Client: This site on the damage-inducible protein CinA, from a Phycisphaerae bacterium, sets greasy side chains among charged ones. How does a nanobody cover the first without stranding the second?

Target sequence: MTTNAELIGQLLCDSGLCLSTAESCTGGLIASKFTAISGASVWYTGGWVTYSNTMKTSHLLVPELLLDTYGAVSSQVAQAMCEGARKQSGTSVSLCTTGIAGPTGGTDAKPVGTVYVGCAIEEDVDVRHFLFSGTRSRIQNMAVEATLQLLIEKLT

Starting nanobody, numbered sequentially like the target: QVQLVESGGGLVQAGGSLRLSCVVSGSISSYNVMGWYRQAPGKQRELVAAIWNESTTIYVDSVKGRFTISKDNAKKTVYLQMNSLKPEDTADYFCNLEELGRKRTKVWGQGTQVTVSS

Consultant: It starts by putting V33, A50, W52 and L100 against the patch formed by target L61, P63, L65 and L66, with polar groups facing target E64 and E83. All structures and binding changes here are computed predictions, not measurements. Edits always name binder residues, and the partners they touch belong to the target.

Client: N53 hydrogen-bonds to target E83, L100 rests on L61 and P63, and K106 pairs with E64. Briefly: N53Y/L100R/K106W and binding?

Consultant: Predicted to impair it greatly. The model finds no reliable docking. Charge on the greasy patch and lost polar partners are both plausible causes.

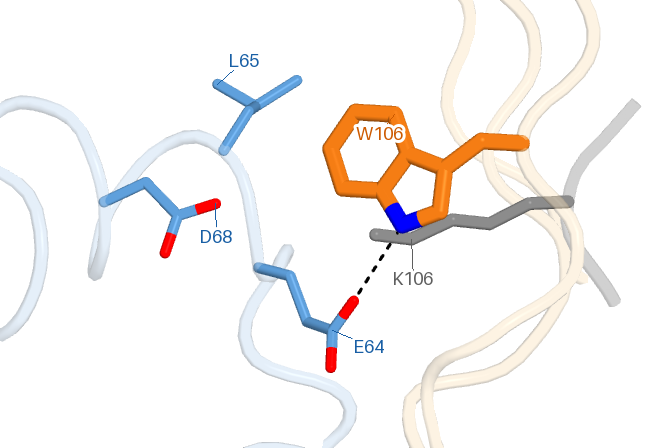
K106W near target E64, L65 and D68, with the old side chain gray, the new orange and target residues blue. Each close-up shows one of several predicted models, with close polar atoms joined by dashes; the description keeps to bonds found in a majority of the models.

Client: Does K106R alone, at that salt bridge to target E64, weaken or strengthen binding?

Consultant: Neither; predicted binding is steady. Arginine keeps the charge and bridges both E64 and D68, without evident benefit. Lysine stays.

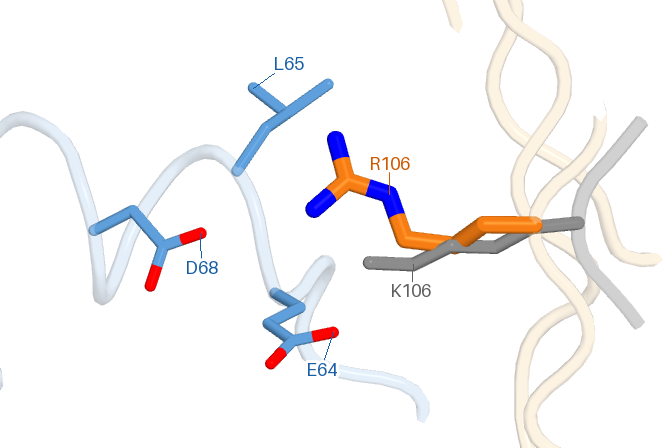
K106R beside target E64, L65 and D68.

Client: Y31 lies against target L61 and K87, I58 against L66 and Y70, and L100 against L61 and P63. I'm curious whether Y31F/I58V/L100I binds more firmly.

Consultant: No, far less firmly by prediction, with no dependable placement. The edits are conservative, so precise shape may matter, but none can be singled out.

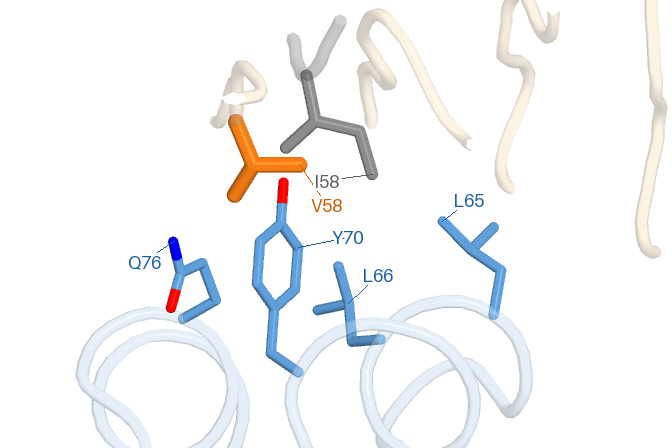
I58V with target L65, L66, Y70 and Q76.

Client: V33 meets target P63 and L65, R102 meets S58, and K106 bridges E64. Would you expect V33I/R102Y/K106E to loosen the hold?

Consultant: Yes, the modelled hold loosens. I33 keeps its partners and Y102 adds a hydrogen bond to target H59, but E106 loses contact. Nearby target acids probably repel it, although binder R104 now bridges E64.

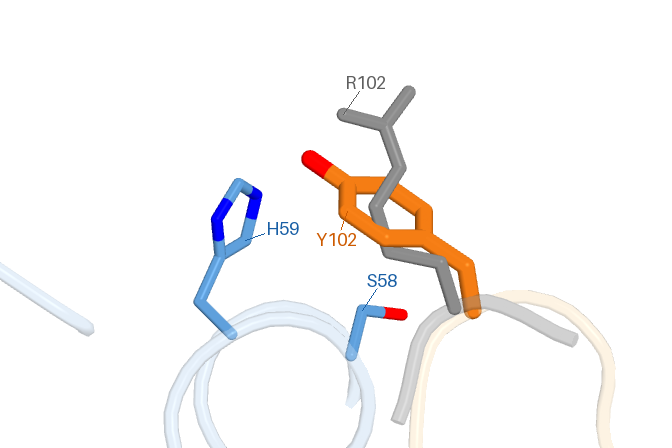
R102Y beside target S58 and H59.

Client: M34 has no steady contact, T56 grazes target Q79 and E83, and R104 hydrogen-bonds to T57. Briefly: M34V/T56R/R104N?

Consultant: Predicted to improve binding, so this becomes the current lead. R56 forms a salt bridge with E83, N104 skims E64, and V34 stays off the target. The new charge pair is the likeliest reason, though it isn't isolated.

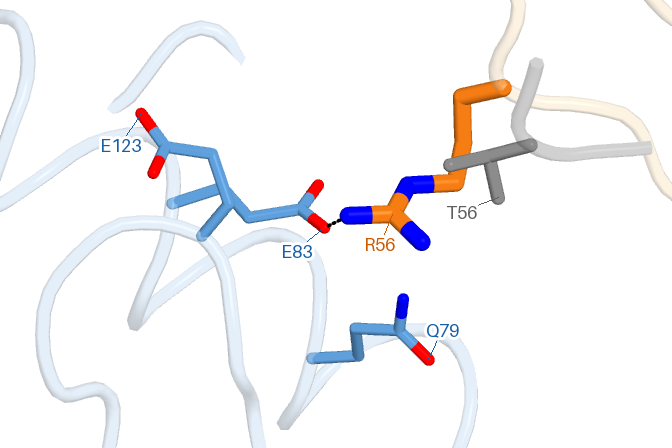
T56R with target Q79, E83 and E123.

Client: S29, in CDR1, has no lasting target contact. Does S29P weaken or strengthen binding?

Consultant: It strengthens predicted binding and joins the current lead. Proline makes no contact either, but may stiffen the loop. Binder N104 gains a backbone hydrogen bond to target E64, while I58 slips off Y70 and K106 off E64.

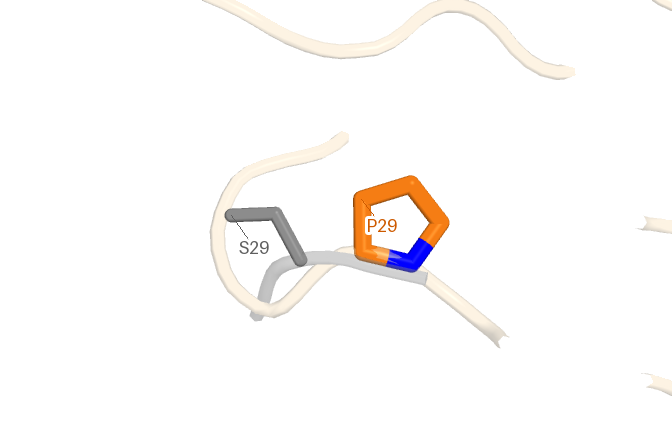
S29P, with no target residue close enough to draw.

Client: R56 bridges target E83, and R102 brushes T57. E98 lies on P63 and E64, hydrogen-bonding to the E64 and L65 backbone. Does R56K/E98G/R102T leave the target bound more firmly?

Consultant: No, much less firmly in the model. K56 bridges E83 and E123, and T102 grazes E64, but G98 loses its contacts. I infer that the glutamate's backbone bonds outweigh its repulsion from E64.

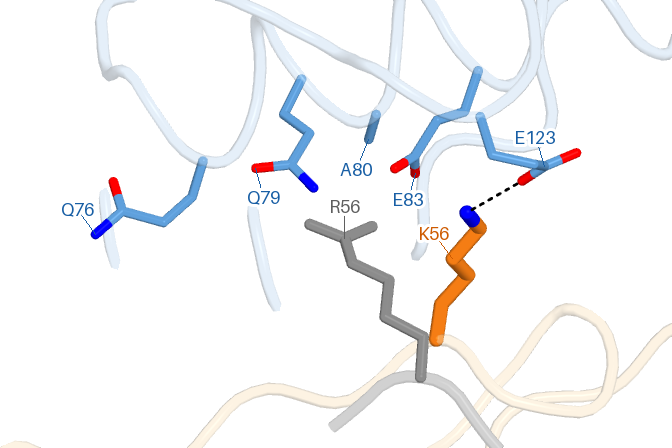
R56K among target Q76, Q79, A80, E83 and E123.

Client: Y31 now leans on target K87, R56 pairs with E83, and R102 skims T57. Would Y31L/R56D/R102Y loosen the hold?

Consultant: Yes, it is expected to loosen. L31 shifts to target L61 and Y102 brushes S58. D56 puts a negative charge beside E83, probably turning attraction into repulsion.

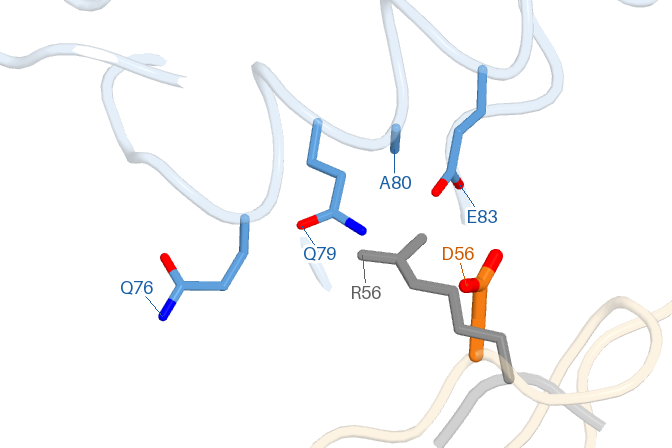
R56D facing target Q76, Q79, A80 and E83.

Client: G101 lightly touches target T57, S58 and L61. Briefly: G101S?

Consultant: No real predicted effect, so glycine stays. Serine keeps those light contacts and apparently fits, while gains and losses elsewhere seem to cancel.

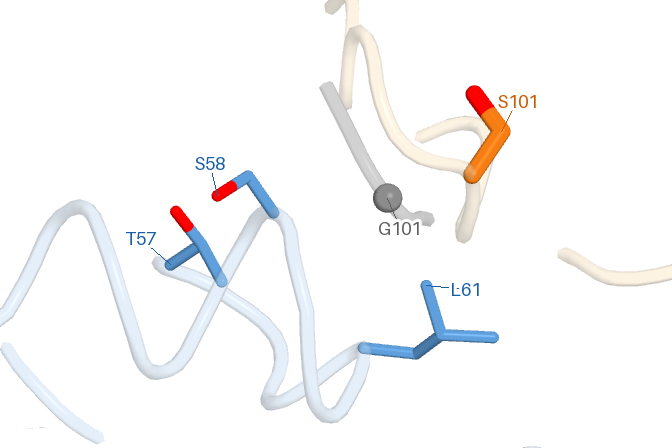
G101S near target T57, S58 and L61.

Client: Y59 grazes target Y70, E98 bonds to the E64 and L65 backbone, and G101 skims T57, S58 and L61. Does Y59W/E98L/G101K weaken or strengthen binding?

Consultant: It sharply weakens predicted binding, leaving no trustworthy pose. Leucine's side chain cannot make those hydrogen bonds, and the other, bulkier replacements may crowd the interface.

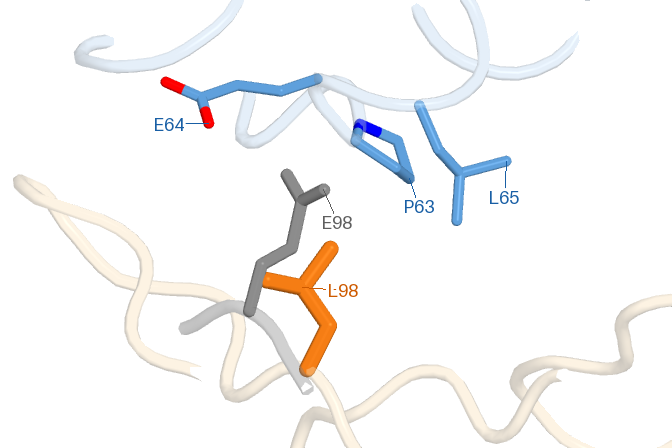
E98L beside target P63, E64 and L65.

Client: E98 holds that same backbone, L100 covers target L61 and P63, and K103 hydrogen-bonds to T54. I'm curious whether E98S/L100Y/K103T binds more firmly.

Consultant: No, far less firmly, the model suggests, and its placement is uncertain. Serine may be too short and tyrosine too bulky, but three contacts change together.

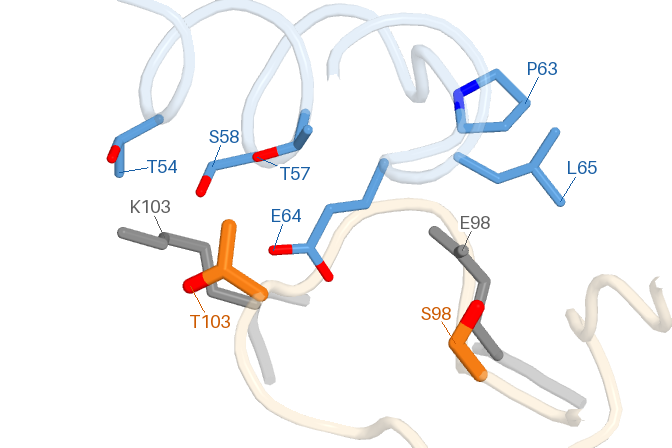
K103T and E98S with target T54, T57, S58, P63, E64 and L65.

Client: Y31 rests on target K87, V33 on P63 and L65, and G101 lightly by S58. Would you expect Y31N/V33I/G101S to loosen the hold?

Consultant: Yes, the computed hold loosens. N31 only brushes L61 and K87, while I33 and S101 keep their partners. G101S is neutral alone, so I suspect the lost ring or the extra bulk at 33.

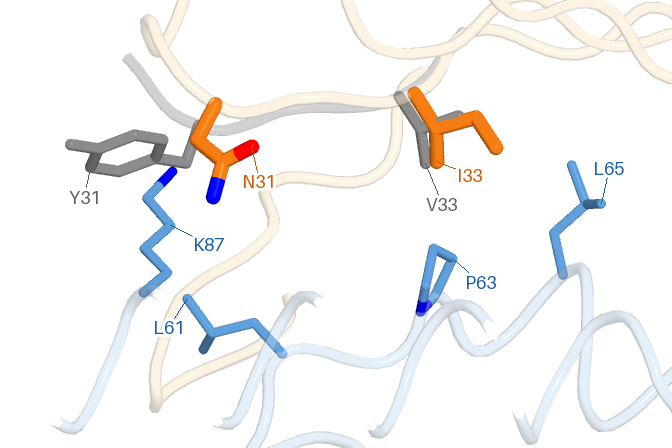
V33I and Y31N against target L61, P63, L65 and K87.

Client: N32 has no steady partner on the target. Briefly: N32Y?

Consultant: Essentially no predicted effect. Tyrosine finds no partner either, so its ring presumably adds nothing. Asparagine stays.

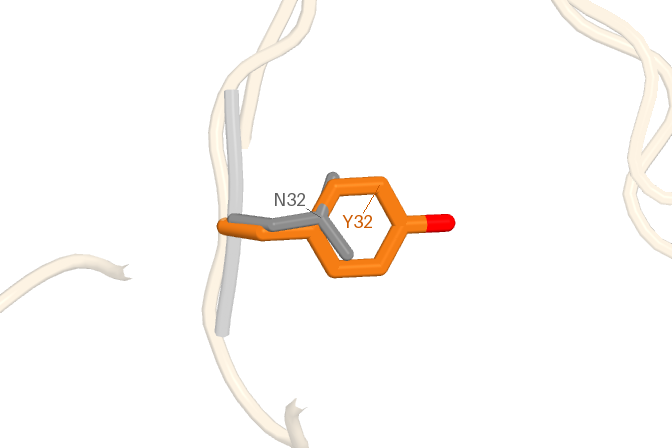
N32Y, with no target residue within drawing range.

Client: R56 bridges target E83, T105 grazes E64, and K106 now bridges D68. Does R56L/T105Y/K106N weaken or strengthen binding?

Consultant: Predicted binding weakens greatly, and no convincing complex emerges. Removing two positive partners from an acidic surface is a likely explanation.

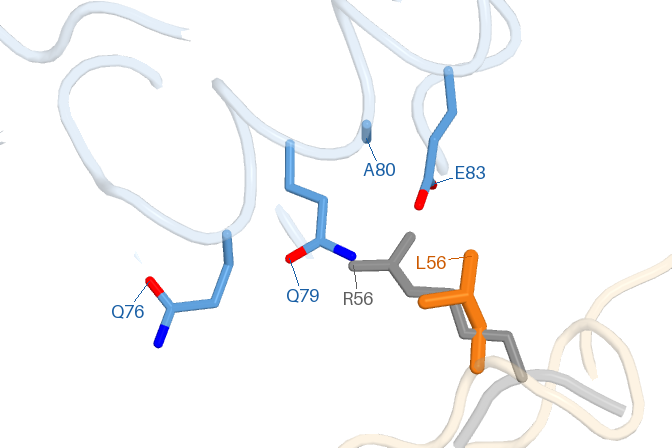
R56L, overlaid on the earlier design's pose, with target Q76, Q79, A80 and E83.

Client: V33 sits against target P63 and L65. Does V33A leave the target bound more firmly?

Consultant: No, about as firmly by prediction. Alanine keeps P63 but loses L65, and binder I58 regains target Y70, perhaps compensating. Valine stays.

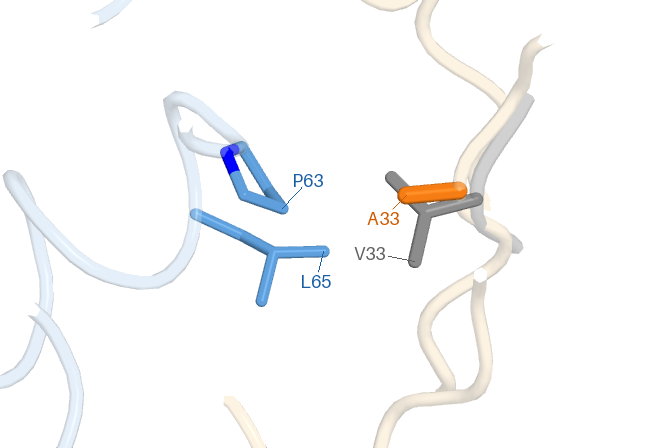
V33A beside target P63 and L65.

Client: E54 bridges target K87, I58 skims L65, L66 and Y70, and T105 brushes E64. Would E54S/I58T/T105R loosen the hold?

Consultant: Yes, it loosens in the model. S54 and R105 make no steady contact, and T58 grazes L66 and Y70. The lost salt bridge may be responsible, or the added polarity beside greasy residues.

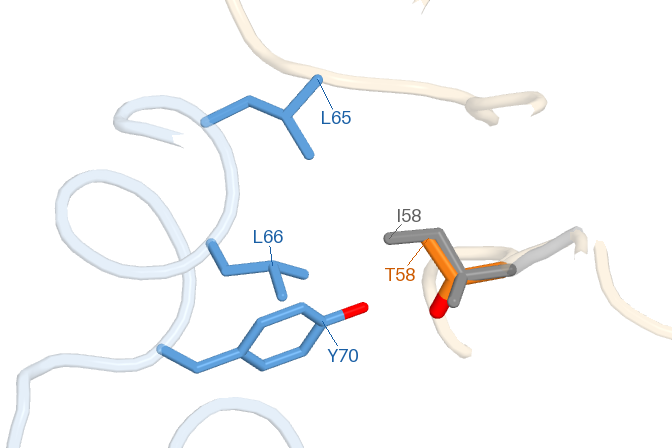
I58T near target L65, L66 and Y70.

Client: Y31 meets target K87, G101 lies lightly by S58, and K103 bonds to T54. Briefly: Y31N/G101S/K103D?

Consultant: Predicted to impair binding severely. N31 and D103 lose contact, while S101 still skims the surface. The drop exceeds that of Y31N/V33I/G101S, hinting that a short acid at 103 suits this acidic site poorly.

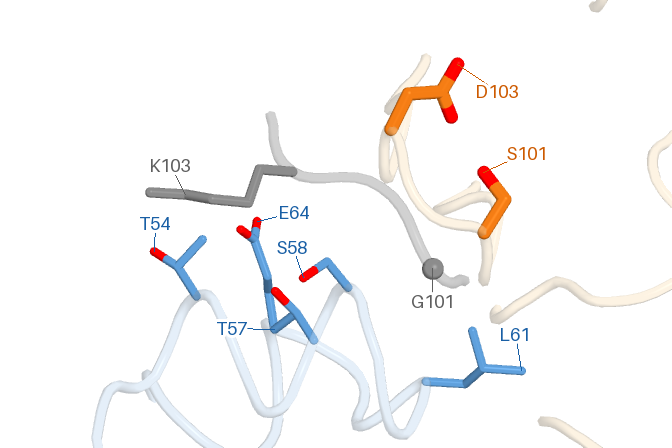
G101S and K103D with target T54, T57, S58, L61 and E64.

Client: E99, in CDR3, makes no steady target contact. Does E99I weaken or strengthen binding?

Consultant: It weakens predicted binding greatly. Isoleucine has no target contact either. Binder K103 leaves target T54 and N104 loses its backbone bond, but both also happen with the neutral G101S, so contacts don't explain this. The glutamate may support the loop's shape.

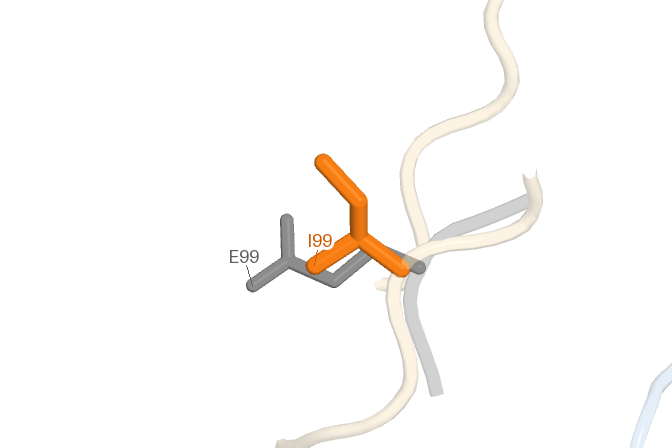
E99I, with no target residue near enough to show.

Client: Which design is best overall?

Consultant: The one carrying S29P/M34V/T56R/R104N, predicted to bind far better than the start, with a confidently modelled interface.

Final sequence: QVQLVESGGGLVQAGGSLRLSCVVSGSIPSYNVVGWYRQAPGKQRELVAAIWNESRTIYVDSVKGRFTISKDNAKKTVYLQMNSLKPEDTADYFCNLEELGRKNTKVWGQGTQVTVSS

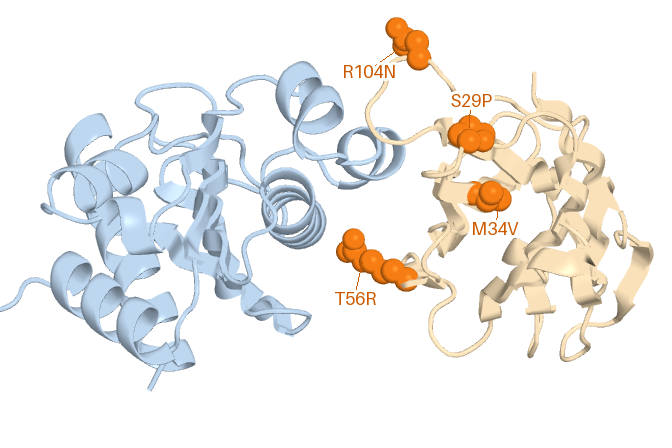
The final complex, target pale blue and binder pale orange, with side chains changed from the start as orange spheres.

Client: So what does this target want from a binder?

Consultant: The predictions favor a fitted hydrophobic centre: binder V33, A50, W52 and L100 over target L61, P63, L65 and L66, with Y31 against target K87. Position 33 also tolerates alanine. Around that, they favor complementary charges: binder R56 for target E83, E54 for K87, and a positive residue at 106 for E64 or D68. Binder E98 holds the target's backbone at E64 and L65, and K103 reaches T54. Away from the surface, they favor proline at 29 and glutamate at 99.

They disfavor acids at binder 56, 103 or 106 and replacement of E98 or L100, though that evidence comes from combined edits. The clearest single edit to avoid is E99I, even though that position has no steady contact with the target.